# Substitutions in a minibinder against a bacterial SCP2 domain-containing protein

Target, a bacterial SCP2 domain-containing protein: MSTFPSLDYVQALRAHCNSLEPFNKATEWADVNLVLTFGEKRFWLKVYRGQIIDVMEYLPMSNAFGYRVVVSGQEDAWRDLMSGTKSWALLSTGRITIDGDLLEANRIHEALCLLVESLADVPEEK

Starting minibinder: MSREELEIAEAFLLAEIQSNIDLIIDLVENKDTGDEEVQENIKSLIRSIPFLERELKEVREALQ

The structures and binding effects described here, however plausible, were computed rather than measured.

## Around the target's His109

The first candidate carried Phe51→Asn in the binder's second helix, where the phenyl ring had rested against the target's His109, Glu110 and Cys113. Following this substitution, the binder was predicted to bind far more weakly than the starting design, which remained the current lead. No reliable placement on the target emerged. A small polar amide probably could not replace the broad nonpolar surface of the ring.

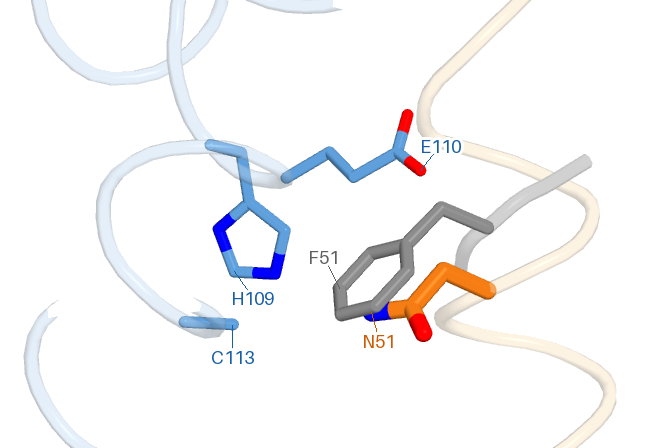
Phe51→Asn beside the target's His109, Glu110 and Cys113, with the old side chain in gray, the new one in orange and target residues in blue. Each close-up shows one of several predicted models, with close polar atoms joined by dashes; the text goes by what most predictions agree on, which may be fewer bonds.

Glu16→Asp shortened an acidic side chain in the binder's first helix that had only grazed the target's Asn106 and His109. The takeaway was that predicted binding deteriorated sharply. The complex could not be modelled with confidence, and the faint original contacts did not explain so large a loss.

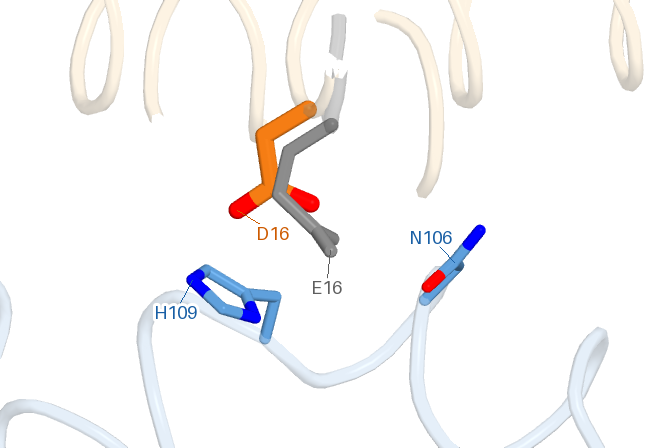
Glu16→Asp with the target's Asn106 and His109.

## The target's Lys86 to Ser92 stretch

Phe12→Ser removed a ring from the binder's first helix that had lain against the target's Leu91 and Ser92. The computed verdict was strongly destabilizing for binding. No dependable bound arrangement was found, plausibly because serine was too small and polar to cover the target's leucine.

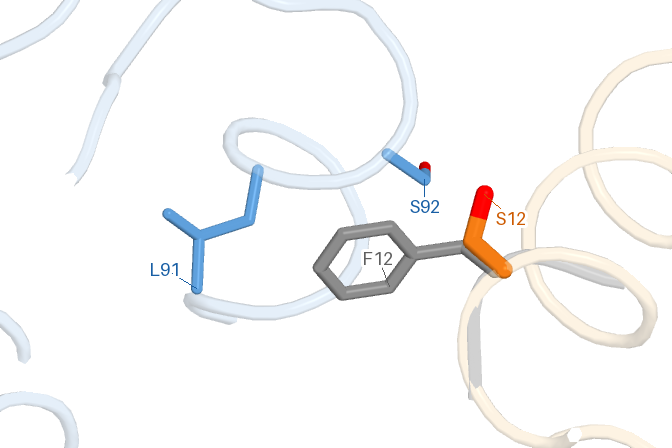
Phe12→Ser overlaid on the earlier design's pose, with the target's Leu91 and Ser92.

Phe12→Leu put a branched aliphatic side chain in place of the same ring over the target's Leu91 and Ser92. With this substitution applied, binding was expected to go down steeply. The binder again lacked a trustworthy placement. Since leucine is also hydrophobic, the result suggested that the size or flat shape of the ring mattered too.

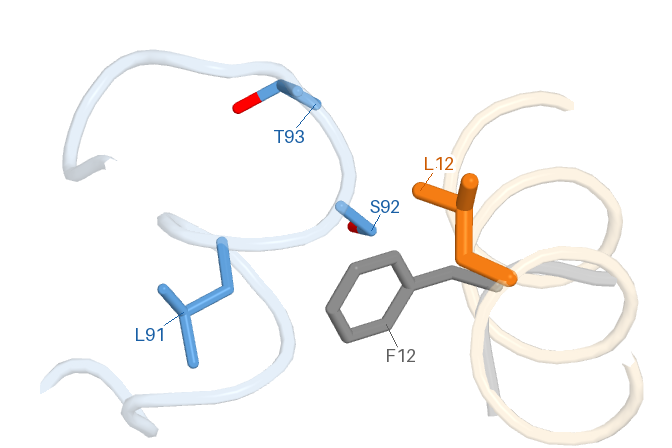
Phe12→Leu overlaid on the earlier design's pose, with the target's Leu91, Ser92 and Thr93.

Glu58→Asp shortened a residue in the binder's second helix that had formed a salt bridge with the target's Lys86 and a hydrogen bond to its Trp88. Following the change, the binder was predicted to bind about as strongly as before, and the current lead was kept. Asp58 made no lasting contact with the target. Elsewhere, the binder's Arg47 gained a salt bridge to the target's Glu28, while the binder's Phe51 came off the target's His109. Either the polar contacts of Glu58 were worth little, or the gains and losses roughly cancelled.

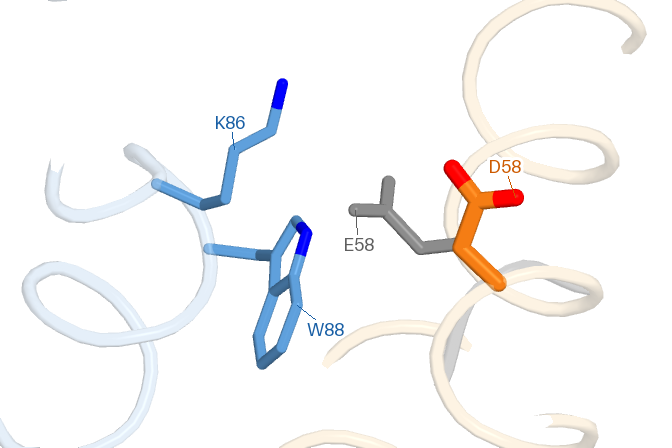
Glu58→Asp with the target's Lys86 and Trp88.

Ala9→Tyr placed a large aromatic group in the binder's first helix, where a methyl group had sat against the target's Trp88. The upshot was a severe deterioration in modelled binding. No convincing complex formed. The alanine probably allowed the helix to approach the tryptophan closely, leaving too little room for tyrosine.

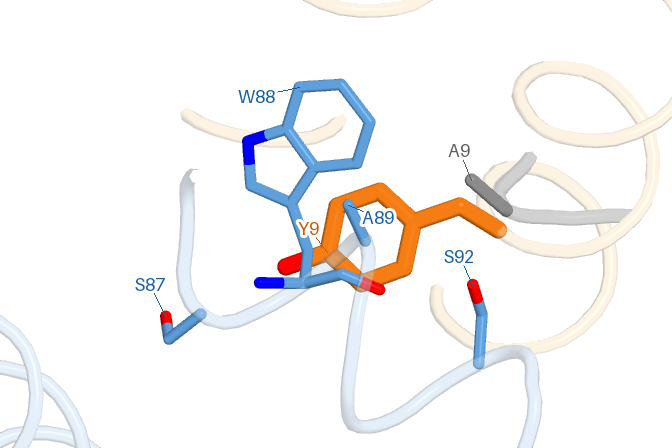
Ala9→Tyr overlaid on the earlier design's pose, with the target's Ser87, Trp88, Ala89 and Ser92.

Phe12→Lys exchanged the binder's ring over the target's Leu91 and Ser92 for a flexible, positively charged chain. The predicted verdict was heavily destabilizing, and the position of the binder was left uncertain. Lysine has length but no flat face, and its charge is costly to shield from water. Taken with serine and leucine, it pointed to a need for aromatic bulk here.

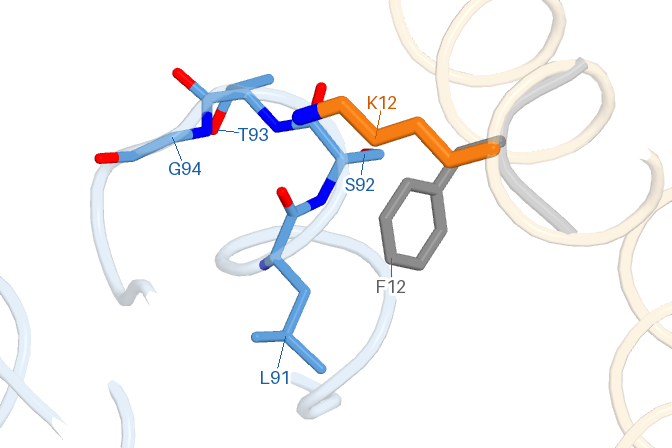
Phe12→Lys overlaid on the earlier design's pose, with the target's Leu91, Ser92, Thr93 and Gly94.

## Along the binder's second helix

Leu52→Ile moved the branch point of a binder side chain that had only brushed the target's His109. With this substitution in place, computed binding fell a long way. Ile52 had no persistent target contact, the binder shifted on the target, and its Asn41 lost contact with the target's Leu103. Branching next to the backbone may have altered how the binder's helices fitted together, which would let a residue with little direct contact disturb the wider interface.

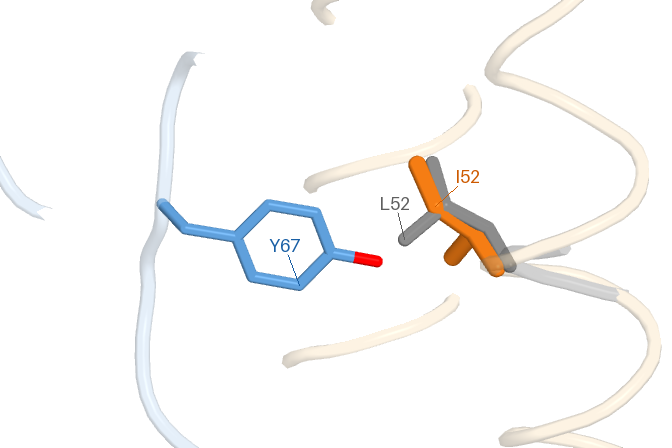
Leu52→Ile with the earlier binder overlaid on the candidate's pose, and the target's Tyr67 drawn.

Glu55→Asp shortened a binder residue that had leaned on the target's Trp88 while lying near the like charge of the target's Glu117. Following this substitution, the binder was predicted to hold the target much more weakly. There was no credible bound structure to inspect. Aspartate kept the negative charge but offered less carbon surface to the tryptophan, and it is less favorable in helices, so lost packing or a less stable helix may have contributed.

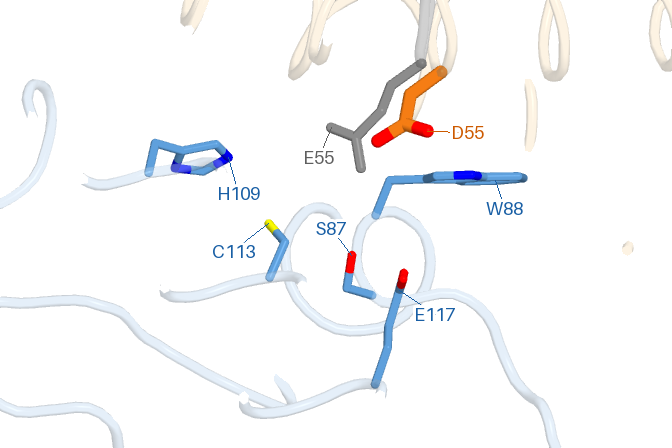
Glu55→Asp with the target's Ser87, Trp88, His109, Cys113 and Glu117.

## Around the target's Asn106

Leu23→Gln introduced an amide into the binder's first helix, where leucine had nestled against the target's Leu102 and Asn106. The takeaway was that predicted binding deteriorated, so the starting design was still the current lead. Gln23 touched the target's Leu102, Leu103 and Asn106 and hydrogen-bonded to Asn106, and the binder's Leu52 settled against the target's His109. However, the binder's Asn20 lost its own hydrogen bond to Asn106, and its Asn41 parted from the target's Leu103. The new bond seemed merely to replace an old one, at the price of putting a polar group against leucines.

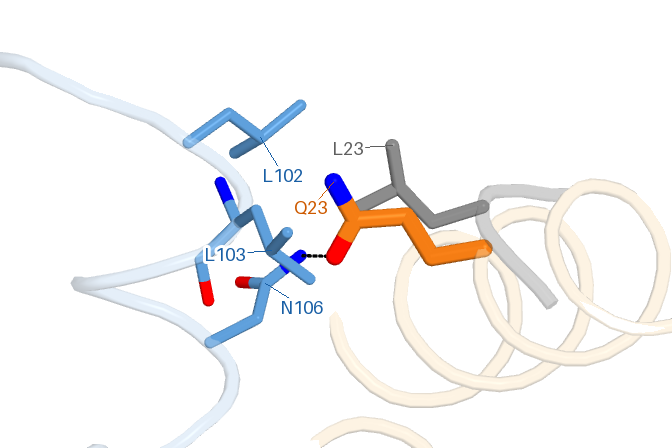
Leu23→Gln with the target's Leu102, Leu103 and Asn106.

Asn20→Ser gave the binder's first helix a smaller polar residue at a position that had hydrogen-bonded to the target's Asn106. The computed verdict was stabilizing for binding, and this candidate became the current lead. Ser20 kept the hydrogen bond, and the binder's Arg47 gained a salt bridge with the target's Glu28. That bridge had also appeared with Glu58→Asp without a net benefit, so it was a doubtful explanation. Serine may simply have fitted beside Asn106 with less crowding.

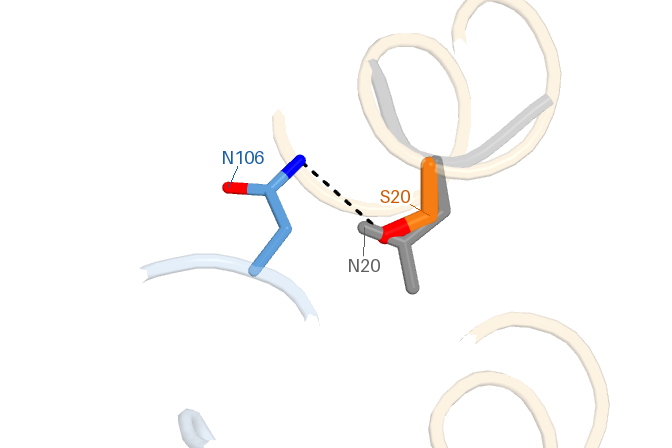
Asn20→Ser with the target's Asn106.

Glu16→Met, made with Ser20 retained, replaced the binder's acid that had skimmed the target's Asn106 and His109. With the substitution applied, binding was expected to go up, and the candidate carrying both Met16 and Ser20 became the current lead. Met16 lay against the target's His109. A long, uncharged side chain could probably cover the histidine ring without the cost of burying a carboxylate. That reading also fitted the earlier aspartate, which had kept the charge and shortened the reach.

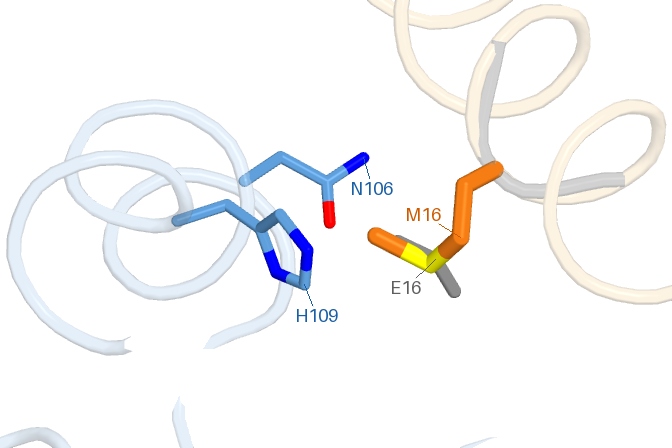
Glu16→Met with the target's Asn106 and His109.

## The binder's N-terminus and first helix

Phe12→Trp enlarged the binder's aromatic side chain over the target's Leu91 and Ser92. Following this substitution, the binder was predicted to bind about as strongly as the current lead, so Phe12 stayed. Trp12 preserved those contacts and also reached the target's His109. Of the replacements tried here, only this aromatic one was tolerated, suggesting that a ring was the essential feature and that extra area added little.

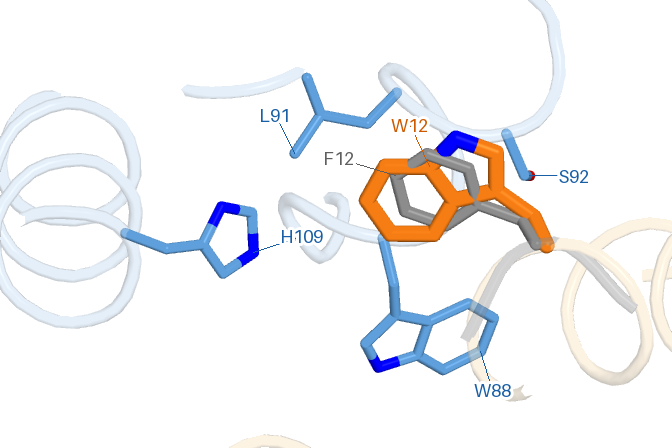
Phe12→Trp with the target's Trp88, Leu91, Ser92 and His109.

Met1→Pro altered the loop residue at the binder's N-terminus, which had rested on the target's Trp88 and Ala89. The upshot was that modelled binding held steady, and the substitution was not carried forward. Pro1 made only glancing contact with Trp88, and the binder's Glu40 lost its contact with the target's Trp29. These contacts apparently contributed little, as is common for a mobile chain end or an exposed side chain.

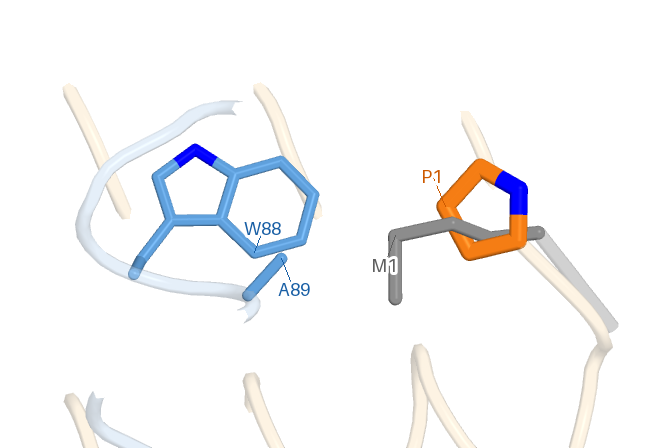
Met1→Pro with the target's Trp88 and Ala89.

Leu23→Phe set a ring where the binder's leucine had met the target's Leu102 and Asn106. The predicted verdict was neutral for binding, and Leu23 was retained. Phe23 kept those neighbors and added the target's Leu103. Glutamine had reached the same residues in an earlier background and fared worse, so nonpolar character seemed to matter more here than a wider footprint.

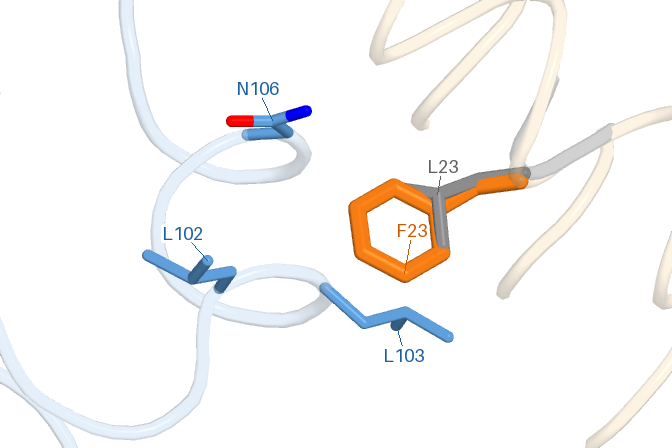
Leu23→Phe with the target's Leu102, Leu103 and Asn106.

## The target's Glu28 loop

Arg47→Glu reversed the charge of a residue in the binder's second helix that had formed a salt bridge with the target's Glu28. With the reversal applied, computed binding stayed essentially flat, and the current lead was unchanged. Glu47 sat near Glu28, acid beside acid. Water probably screened this pair, and the result further suggested that the bridge had not been the main benefit of Asn20→Ser.

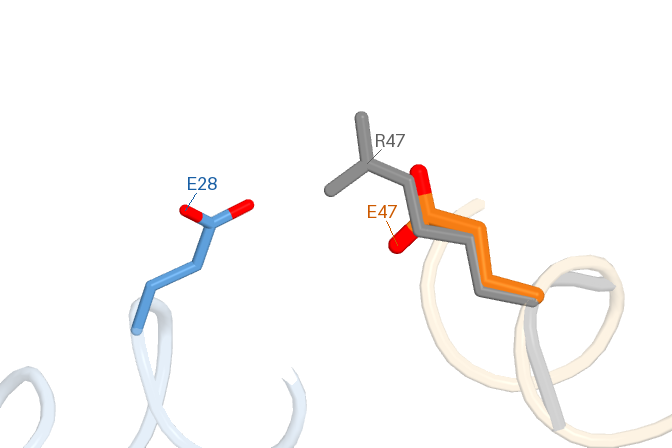
Arg47→Glu with the target's Glu28.

## The whole interface

The best design overall carried Glu16→Met and Asn20→Ser. It was predicted to bind far better than the starting design, with a confidently modelled interface.

Final minibinder: MSREELEIAEAFLLAMIQSSIDLIIDLVENKDTGDEEVQENIKSLIRSIPFLERELKEVREALQ

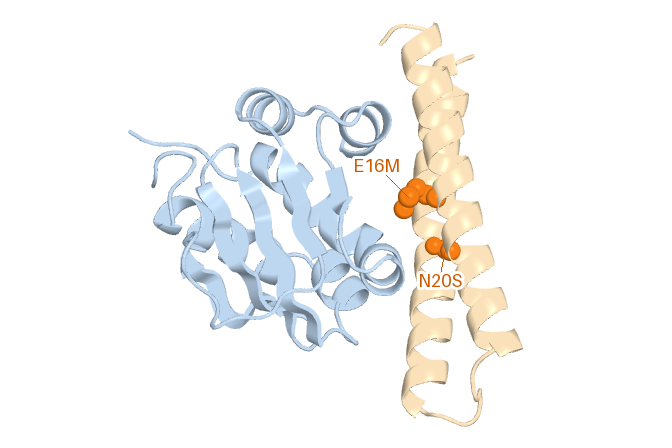
The whole final complex, with the target in pale blue, the binder in pale orange and the binder's Met16 and Ser20 side chains as orange spheres.

The predictions favored a binder that covered the target's helices with well-fitted nonpolar side chains. That meant an aromatic ring at binder position 12 over the target's Leu91 and Ser92, and phenylalanine at 51 against the target's His109, Glu110 and Cys113. They also favored methionine over an acid at 16, facing the target's His109, and leucine or phenylalanine at 23, beside the target's Leu102. Serine was preferred to asparagine at 20, perhaps for its size, since its hydrogen bond was not among the contacts of the final model.

Near the target's Trp88, the predictions favored keeping the binder's small Ala9 and long Glu55, and they preferred leucine to isoleucine at 52, though each position was tested with just one alternative. The binder's Ser19 hydrogen-bonded to the target's Asn106, and its Asn41 and Ser44 to the target's Arg107, but these were never varied.

The changes to avoid, by these predictions, were loss of the ring at binder position 12 or 51, bulk at 9, aspartate at 16 or 55, a polar amide at 23 and isoleucine at 52. Positions 1, 47 and 58 tolerated the substitutions tried, even when a salt bridge was lost, suggesting that close packing mattered more to predicted binding than those charge pairs did.